Engineer: The target is a cytochrome c domain-containing protein from a Nitrospinota bacterium: MKNIAVYAVSIFFIAGASYASADAALGEALFHGAAKCKNCHKISSKKKLGPGLAGVAKRAPEGWLAKWLKDPQGTWAANEGYTKTLKSTLKRESKPKTRHKTKKLTDTQIKGIIDYLKTL

The starting binder is a nanobody: QVQLQESGGGLVEAGGSLRLSCLGSGLTGSDYFMGWFRQAPGKEREFVASIEWSDGSTNYADSVKGRFTISRDNAKNTVYLQMSSLKPEDTAVYYCAGIDTGAPVVWGQGTQVTVSS

The predicted pose of the binder on its target:
């Protein structure tokens, strides 16, 4: 009786989907505005000052993206998981400091930016 | 505390124009940017336009570029959205938001825009 469970869950699905969409709109506003991500990143595959961000949410794990946006230098220094891939891609394995600077962001703002990145 | 109040919504025919206003109160010396968002029935909220408080630089969603203009009047603590060449698909509740990195977003109550065909 898989169809009976679907009806109850679909009511909750609709409510959940509405919350996720609001975060991506905030992320778009932050990317192009107050967080100034667009000053260094294109939303295509082309680099600017930093790498292009098309498909980035498929390349970098979501948990890593959250840590990176919260504390780029701490994530760089820990040098775990995807950070090693990033350093290799940038040819900066020997550098103790990242060049990635963002203003401090709330967890809601970080989630919004990640949800926006998932749409690219 | 920051409060935002939208006004200027209403019913307008396709091809028409409308100006929305967002009056802010309680804004501090924070590095805020102001944005307009919209939500049509049954759809996700989407970004429309934003303006940087400090330097006046603007950003627009692709769907409104060339038709909508965001502006500000710092003396009146007000942000405007001039909407032109309106289409039925612009029908939505329009929300003003104050966004500063590291602070909770401040949302207005919303103002309804209805574009008849």
């Amino acid at each position: 009786m898989k169809n009976i469970a679907v009806y109850a869950v679909s009511i909750f699905f609709i409510a959940g989907a509405s919350y996720a969409s609001a975060d991506a709109a905030l992320g778009e506003a932050l990317f192009h505005g107050a967080a100034k991500c667009k000053n260094c990143h294109k939303i295509s595959s082309k680099k600017k000052l930093g790498p292009g961000l098309a498909g980035v949410a498929k390349r970098a794990p979501e948990g890593w993206l959250a840590k990176w946006l919260k504390d780029p230098q701490g994530t760089w220094a820990a040098n775990e998981g995807y950070t090693k891939t990033l350093k290799s891609t940038l040819k900066r394995e020997s550098k103790p400091k990242t060049r990635h600077k963002t203003k401090k962001l709330t967890d809601t703002q970080i989630k919004g930016i990640i949800d926006y990145l998932k749409t690219l | 505390q920051v409060q935002l109040q939208e006004s200027g919504g209403g019913l307008v025919e396709a091809g028409g124009s409308l100006r929305l206003s967002c009056l802010g109160s309680g804004l501090t010396g924070s590095d805020y940017f102001m944005g307009w968002f919209r939500q049509a029935p049954g759809k996700e909220r989407e970004f429309v336009a934003s303006i940087e408080w400090s330097d006046g630089s603007t950003n627009y969603a692709d769907s409104v570029k060339g038709r909508f203009t965001i502006s500000r009047d710092n003396a009146k603590n007000t942000v405007y959205l001039q909407m032109s060449s309106l289409k039925p698909e612009d029908t939505a509740v329009y929300y003003c938001a104050g966004i500063d990195t590291g602070a909770p977003v401040v949302w207005g109550q919303g103002t309804q825009v209805t574009v008849s065909s």

Where does it sit?

Analyst: On the target's helix around Leu26 to Leu30, the following loop through Ala34 and Ala35, and the stretch from Lys103 to Gln109. Numbering is sequential along each chain, with no antibody scheme. All structures and outcomes here are computed, not measured, and real binding may differ.

Engineer: Is the binder with D100F and G102E better than the starting baseline?

Analyst: No, it's predicted to be far poorer, with no reliable placement. In the baseline, both CDR3 positions hydrogen-bond through their backbones to target Gln109, and Gly102 also pairs with the backbone of target Lys104. A side chain may crowd that close approach, though either mutation could be responsible.

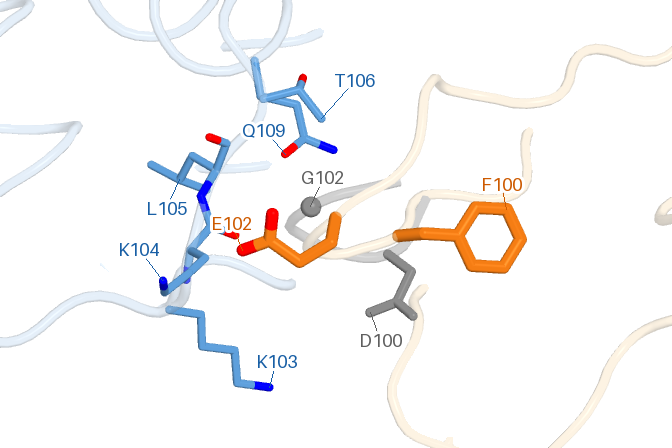
G102E and D100F are overlaid on the earlier pose near target Lys104 and Gln109, with old side chains gray, new ones orange and target residues blue. Throughout, dashed lines are the polar contacts of just the one model drawn; the text follows the consensus of the predictions, so the two can differ.

Engineer: Is the F33N, T101S variant predicted to be better?

Analyst: No, predicted far worse, and its pose is uncertain. The binder's Phe33, in CDR1, normally covers target Gly33 and Ala34, while its Thr101 nestles against target Ala34, Ala35, Lys103 and Leu105. Both mutations remove nonpolar surface that this patch probably needs.

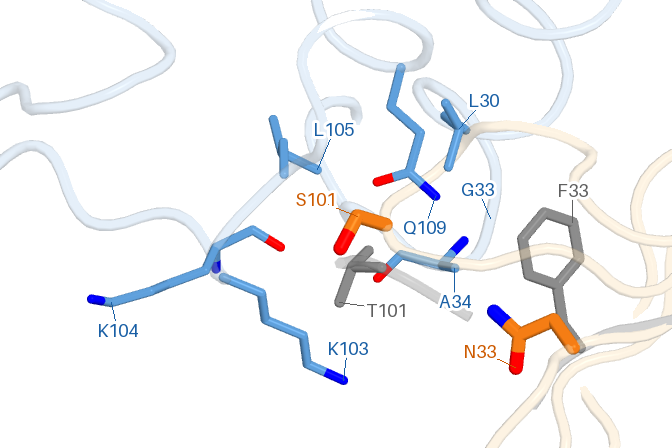
T101S and F33N are overlaid on the earlier pose beside target Gly33, Ala34 and Lys103.

Engineer: Should I expect D31E with I99W to leave binding intact, or change it?

Analyst: Expect a large change for the worse. The binder's Asp31 forms a salt bridge with target Lys103, and its Ile99 rests on target Leu26 and Leu30. The variant has no dependable pose; tryptophan may be too bulky against the helix, or glutamate may misplace the charge.

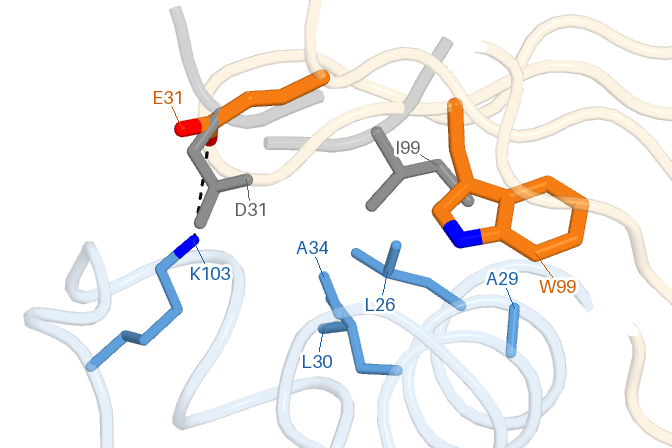
I99W and D31E appear with target Leu26, Leu30 and Lys103.

Engineer: Tell me if F33K with A103H compromises binding.

Analyst: Yes, predicted binding is badly compromised, and no clear pose emerges. Lysine puts a charge where the phenyl ring covers target Gly33 and Ala34, which is plausibly costly. Histidine might also disturb the backbone bond from binder position 103 to target Gln109.

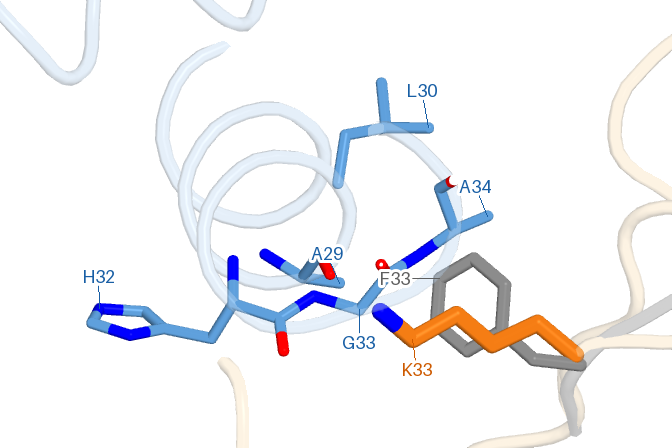
F33K is overlaid on the earlier pose near target Gly33 and Ala34.

Engineer: Do D100G and A103P compromise binding relative to the baseline?

Analyst: Yes, severely in the prediction, which cannot place the variant reliably. Both original residues bond to target Gln109 through their backbones. Glycine adds flexibility, while proline restricts the backbone and lacks an amide hydrogen, so either could upset that arrangement.

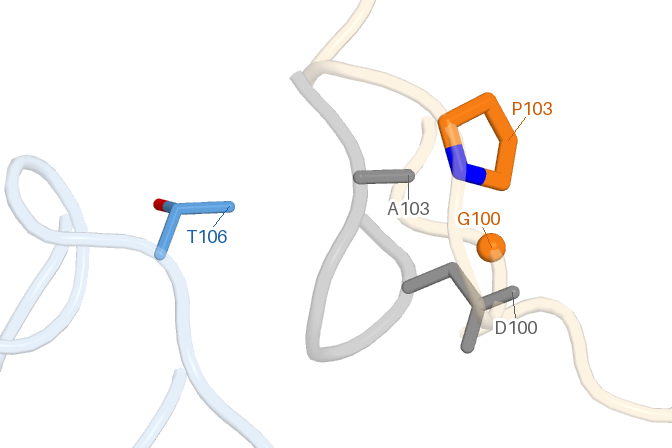
D100G and A103P are overlaid on the earlier pose near target Thr106.

Engineer: Is the T101S, V105L version a better binder?

Analyst: No, it's modelled as much poorer, without a settled pose. Serine lacks the threonine's methyl group, perhaps loosening the fit around target Ala34, and leucine may fit less well than valine against target Leu26.

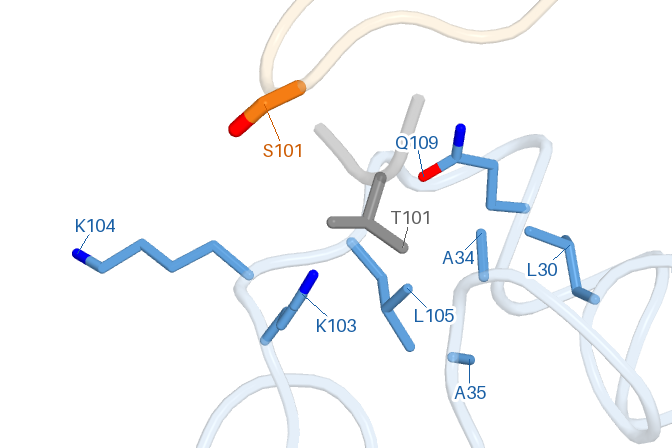
T101S is overlaid on the earlier pose among target Ala34, Ala35 and Leu105.

Engineer: Is D100K with T101L predicted to be better?

Analyst: Yes, predicted better, and it becomes the baseline. Binder Lys100 keeps the backbone bond to target Gln109. Its Leu101 touches target Ala34, Ala35 and Lys103 but not Leu105, and its Ile99 loses target Leu30. Those contacts don't explain the gain. Removing a negative charge near the target's lysines does not obviously explain it either.

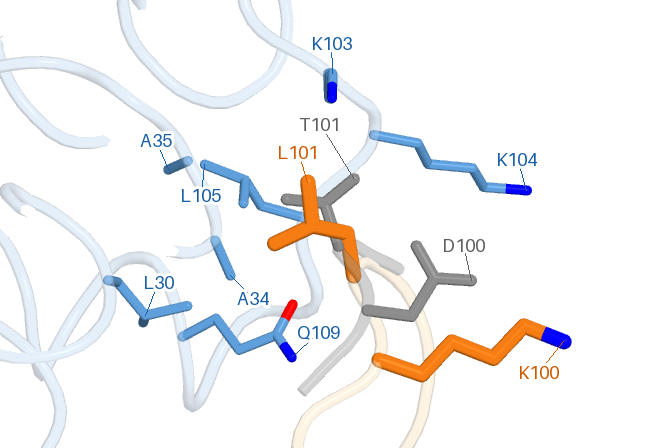
T101L and D100K appear with target Ala34, Ala35, Lys103 and Gln109.

Engineer: Should I expect L101W with A103L to change binding?

Analyst: Yes, expect it to be far worse, with no trustworthy pose. Tryptophan may overfill the leucine's space beside target Ala34 and Ala35, though A103L could also disrupt the backbone bond to target Gln109.

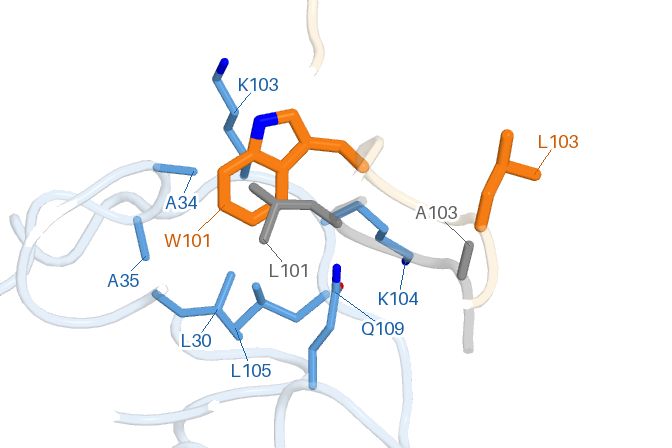
L101W and A103L appear with target Ala34, Ala35 and Gln109.

Engineer: Tell me if F33V with L101F compromises binding.

Analyst: Yes, predicted binding suffers greatly. Yet binder Val33 still meets target Gly33 and Ala34, and Phe101 keeps the leucine's partners while adding target Leu105. The contacts alone don't account for the loss.

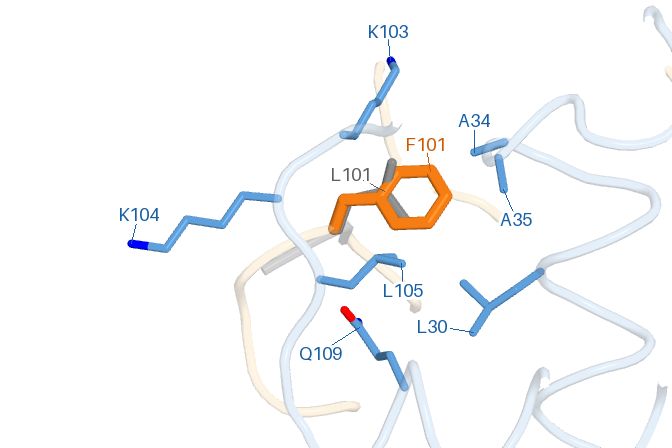
L101F appears among target Ala34, Ala35, Lys103 and Leu105.

Engineer: Does F33L with L101F compromise it?

Analyst: Yes, the computed loss is large. Binder Leu33 keeps target Gly33 but trades Ala34 for Ala29, and Phe101 again adds target Leu105. The binder's Glu52 gains a hydrogen bond to the target's Ala34 backbone, Ile99 regains target Leu30, and Asn59 loses its bond to target Lys38. Phe101 is a suspect, but both rounds also remove the binder's Phe33.

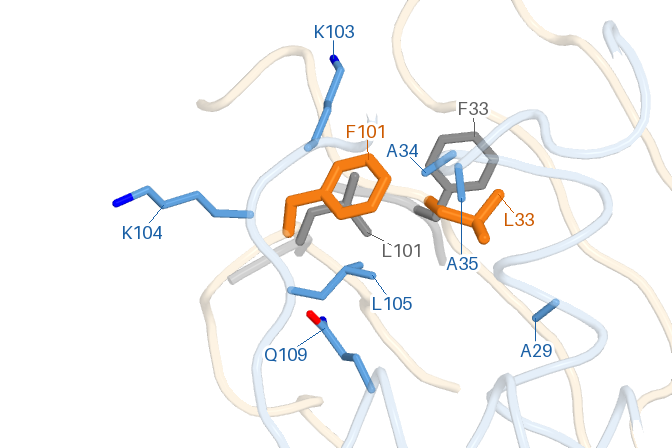
L101F and F33L appear with target Ala29, Ala34 and Leu105.

Engineer: Is the E52S, A103R version better than the baseline?

Analyst: Yes, it's the better binder in the prediction, and both mutations carry forward. In CDR2, Ser52 gives up the salt bridge to target Lys36 and makes no lasting contact, while binder Arg103 retains the backbone bond to target Gln109. The bridge seems dispensable, but the source of the gain is unclear.

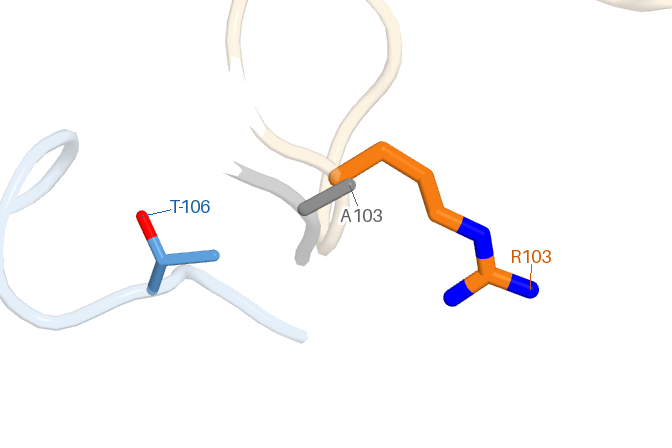
A103R appears near target Thr106.

Engineer: Is K100R with R103Y predicted to be better?

Analyst: No, predicted comparable, so the baseline stays. Both positions still bond to target Gln109 through the backbone, which may be why these side chains can be exchanged.

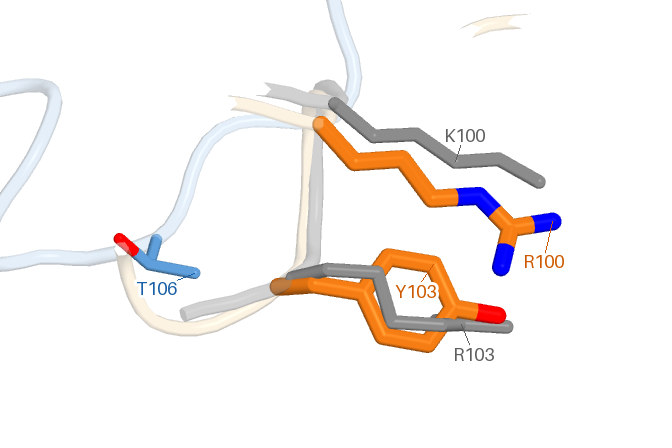
R103Y and K100R appear near target Thr106.

Engineer: Should I expect L101F with G102K to leave binding intact?

Analyst: No, expect a steep decline, with the pose unresolved. The baseline's Leu101 now lies against target Ala34, Ala35 and Leu105. A ring may crowd them, and replacing glycine may obstruct the backbone bonds to target Lys104 and Gln109.

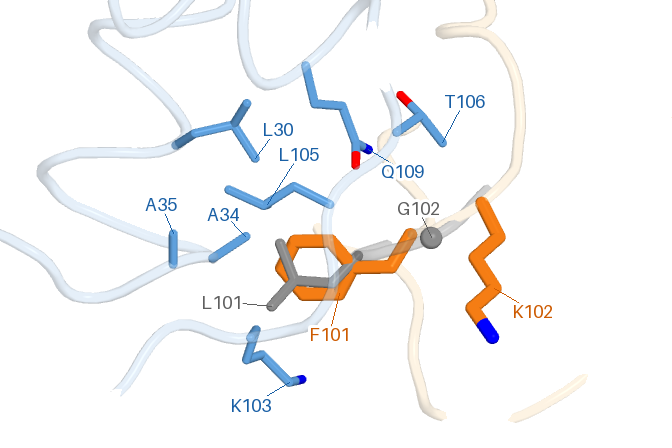
L101F and G102K appear with target Ala34, Leu105 and Gln109.

Engineer: Tell me if L101Y with R103K compromises binding.

Analyst: Yes, modelled binding is much weaker. Binder Tyr101 adds hydrogen bonds to the backbones of target Ala34 and Ala35 and contact with target Lys103, while the binder's own Lys103 keeps the bond to target Gln109. Nothing there explains the drop, though accommodating the ring might strain the loop.

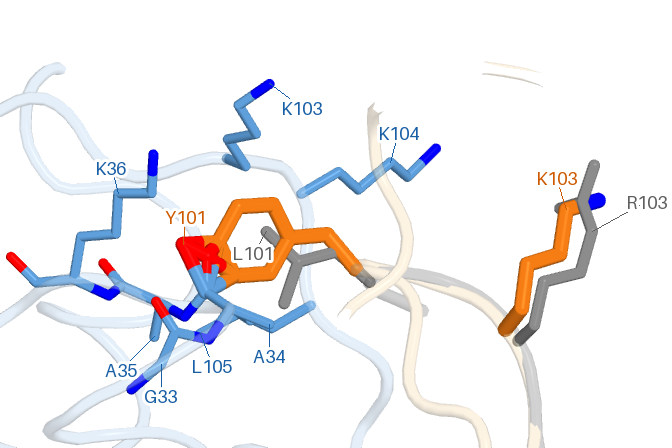
L101Y and R103K appear with target Ala34, Ala35 and Lys103.

Engineer: Do L101T and V105S compromise binding relative to the baseline?

Analyst: No, they're a predicted improvement, giving a new baseline. The restored Thr101 reaches target Lys103 as well as Ala34, Ala35 and Leu105. Binder Ser105 only grazes target Leu26, where valine sits firmly. Threonine's fit may outweigh that loss, but neither mutation is isolated.

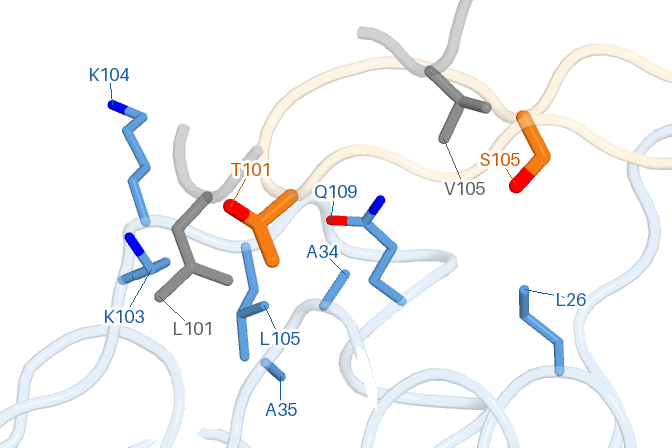
L101T and V105S appear with target Leu26, Ala34 and Lys103.

Engineer: Is the K100R, T101S version a better binder?

Analyst: No, it's predicted to be far poorer and lacks a reliable pose. Arginine at binder position 100 preserves the bond to target Gln109 in an earlier round, whereas every Ser101 variant fares badly. That suggests threonine's methyl matters in the patch around target Ala34.

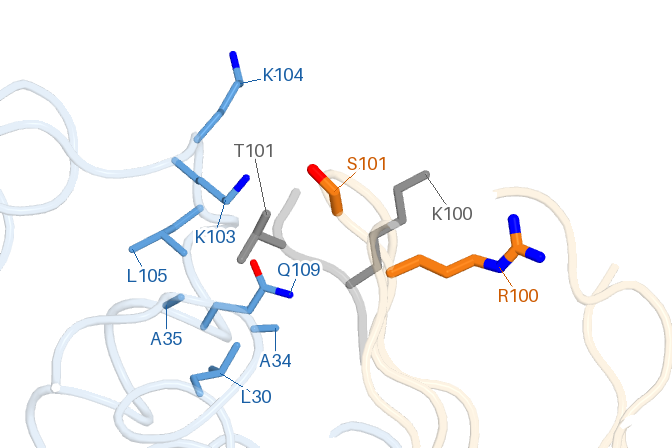
T101S and K100R are overlaid on the earlier pose near target Ala34, Leu105 and Gln109.

Engineer: Is I99D with K100F predicted to be better?

Analyst: No, predicted far worse, with no convincing placement. Aspartate puts a charge where isoleucine meets target Leu26 and Leu30, probably an expensive burial. Phenylalanine might also disturb the backbone bond to target Gln109.

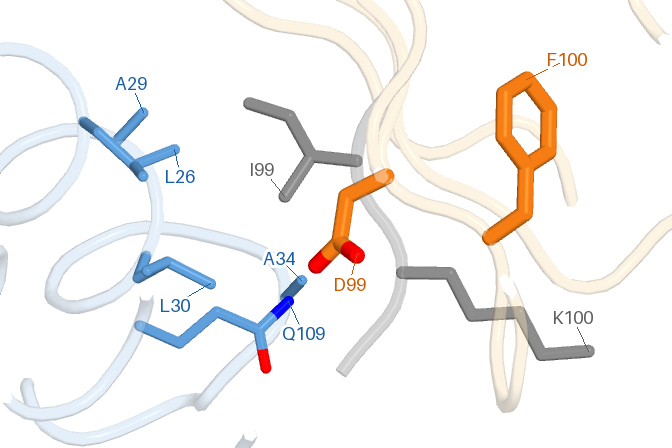
I99D and K100F are overlaid on the earlier pose near target Leu26, Leu30 and Gln109.

Engineer: Which design comes out best?

Analyst: The one carrying E52S, D100K, A103R and V105S, predicted to be far better than the start, with a confidently modelled interface: QVQLQESGGGLVEAGGSLRLSCLGSGLTGSDYFMGWFRQAPGKEREFVASISWSDGSTNYADSVKGRFTISRDNAKNTVYLQMSSLKPEDTAVYYCAGIKTGRPSVWGQGTQVTVSS

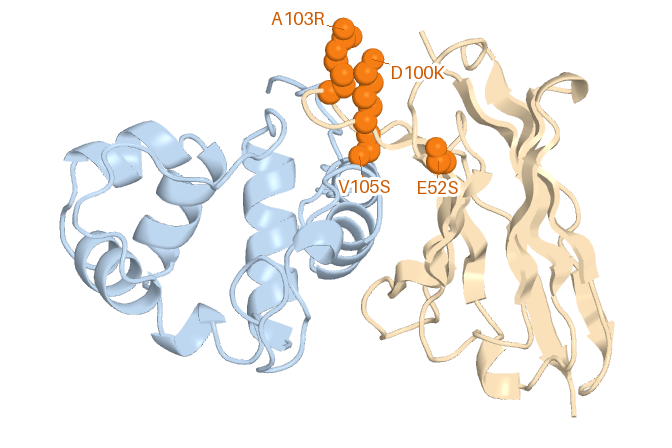
The final complex shows the target in pale blue and the binder in pale orange, with side chains that differ from the start as orange spheres.

Engineer: What does this target want from a binder?

Analyst: The predictions favor nonpolar cover for its helix and loop: binder Ile99 on target Leu26 and Leu30, Phe33 on target Gly33 and Ala34, and framework Phe37 and Phe47 around target Ala25 and Ala29. Around that, binder Arg45 bonds to target Ser21 and Asp23, and Asn59 to target His32 and Lys38, though no round varies Asn59 or the framework.

In CDR3, they favor compact, branched threonine at 101, with leucine workable, and glycine at 102 for backbone pairing with target Lys104. Positions 100 and 103 hold target Gln109 through their backbones and accept long, basic side chains.

They disfavor variants with serine or aromatics at 101, charged residues at 102, tryptophan or aspartate at 99, or a replacement for Phe33. Because the mutations come in pairs, each of those individual preferences remains an inference.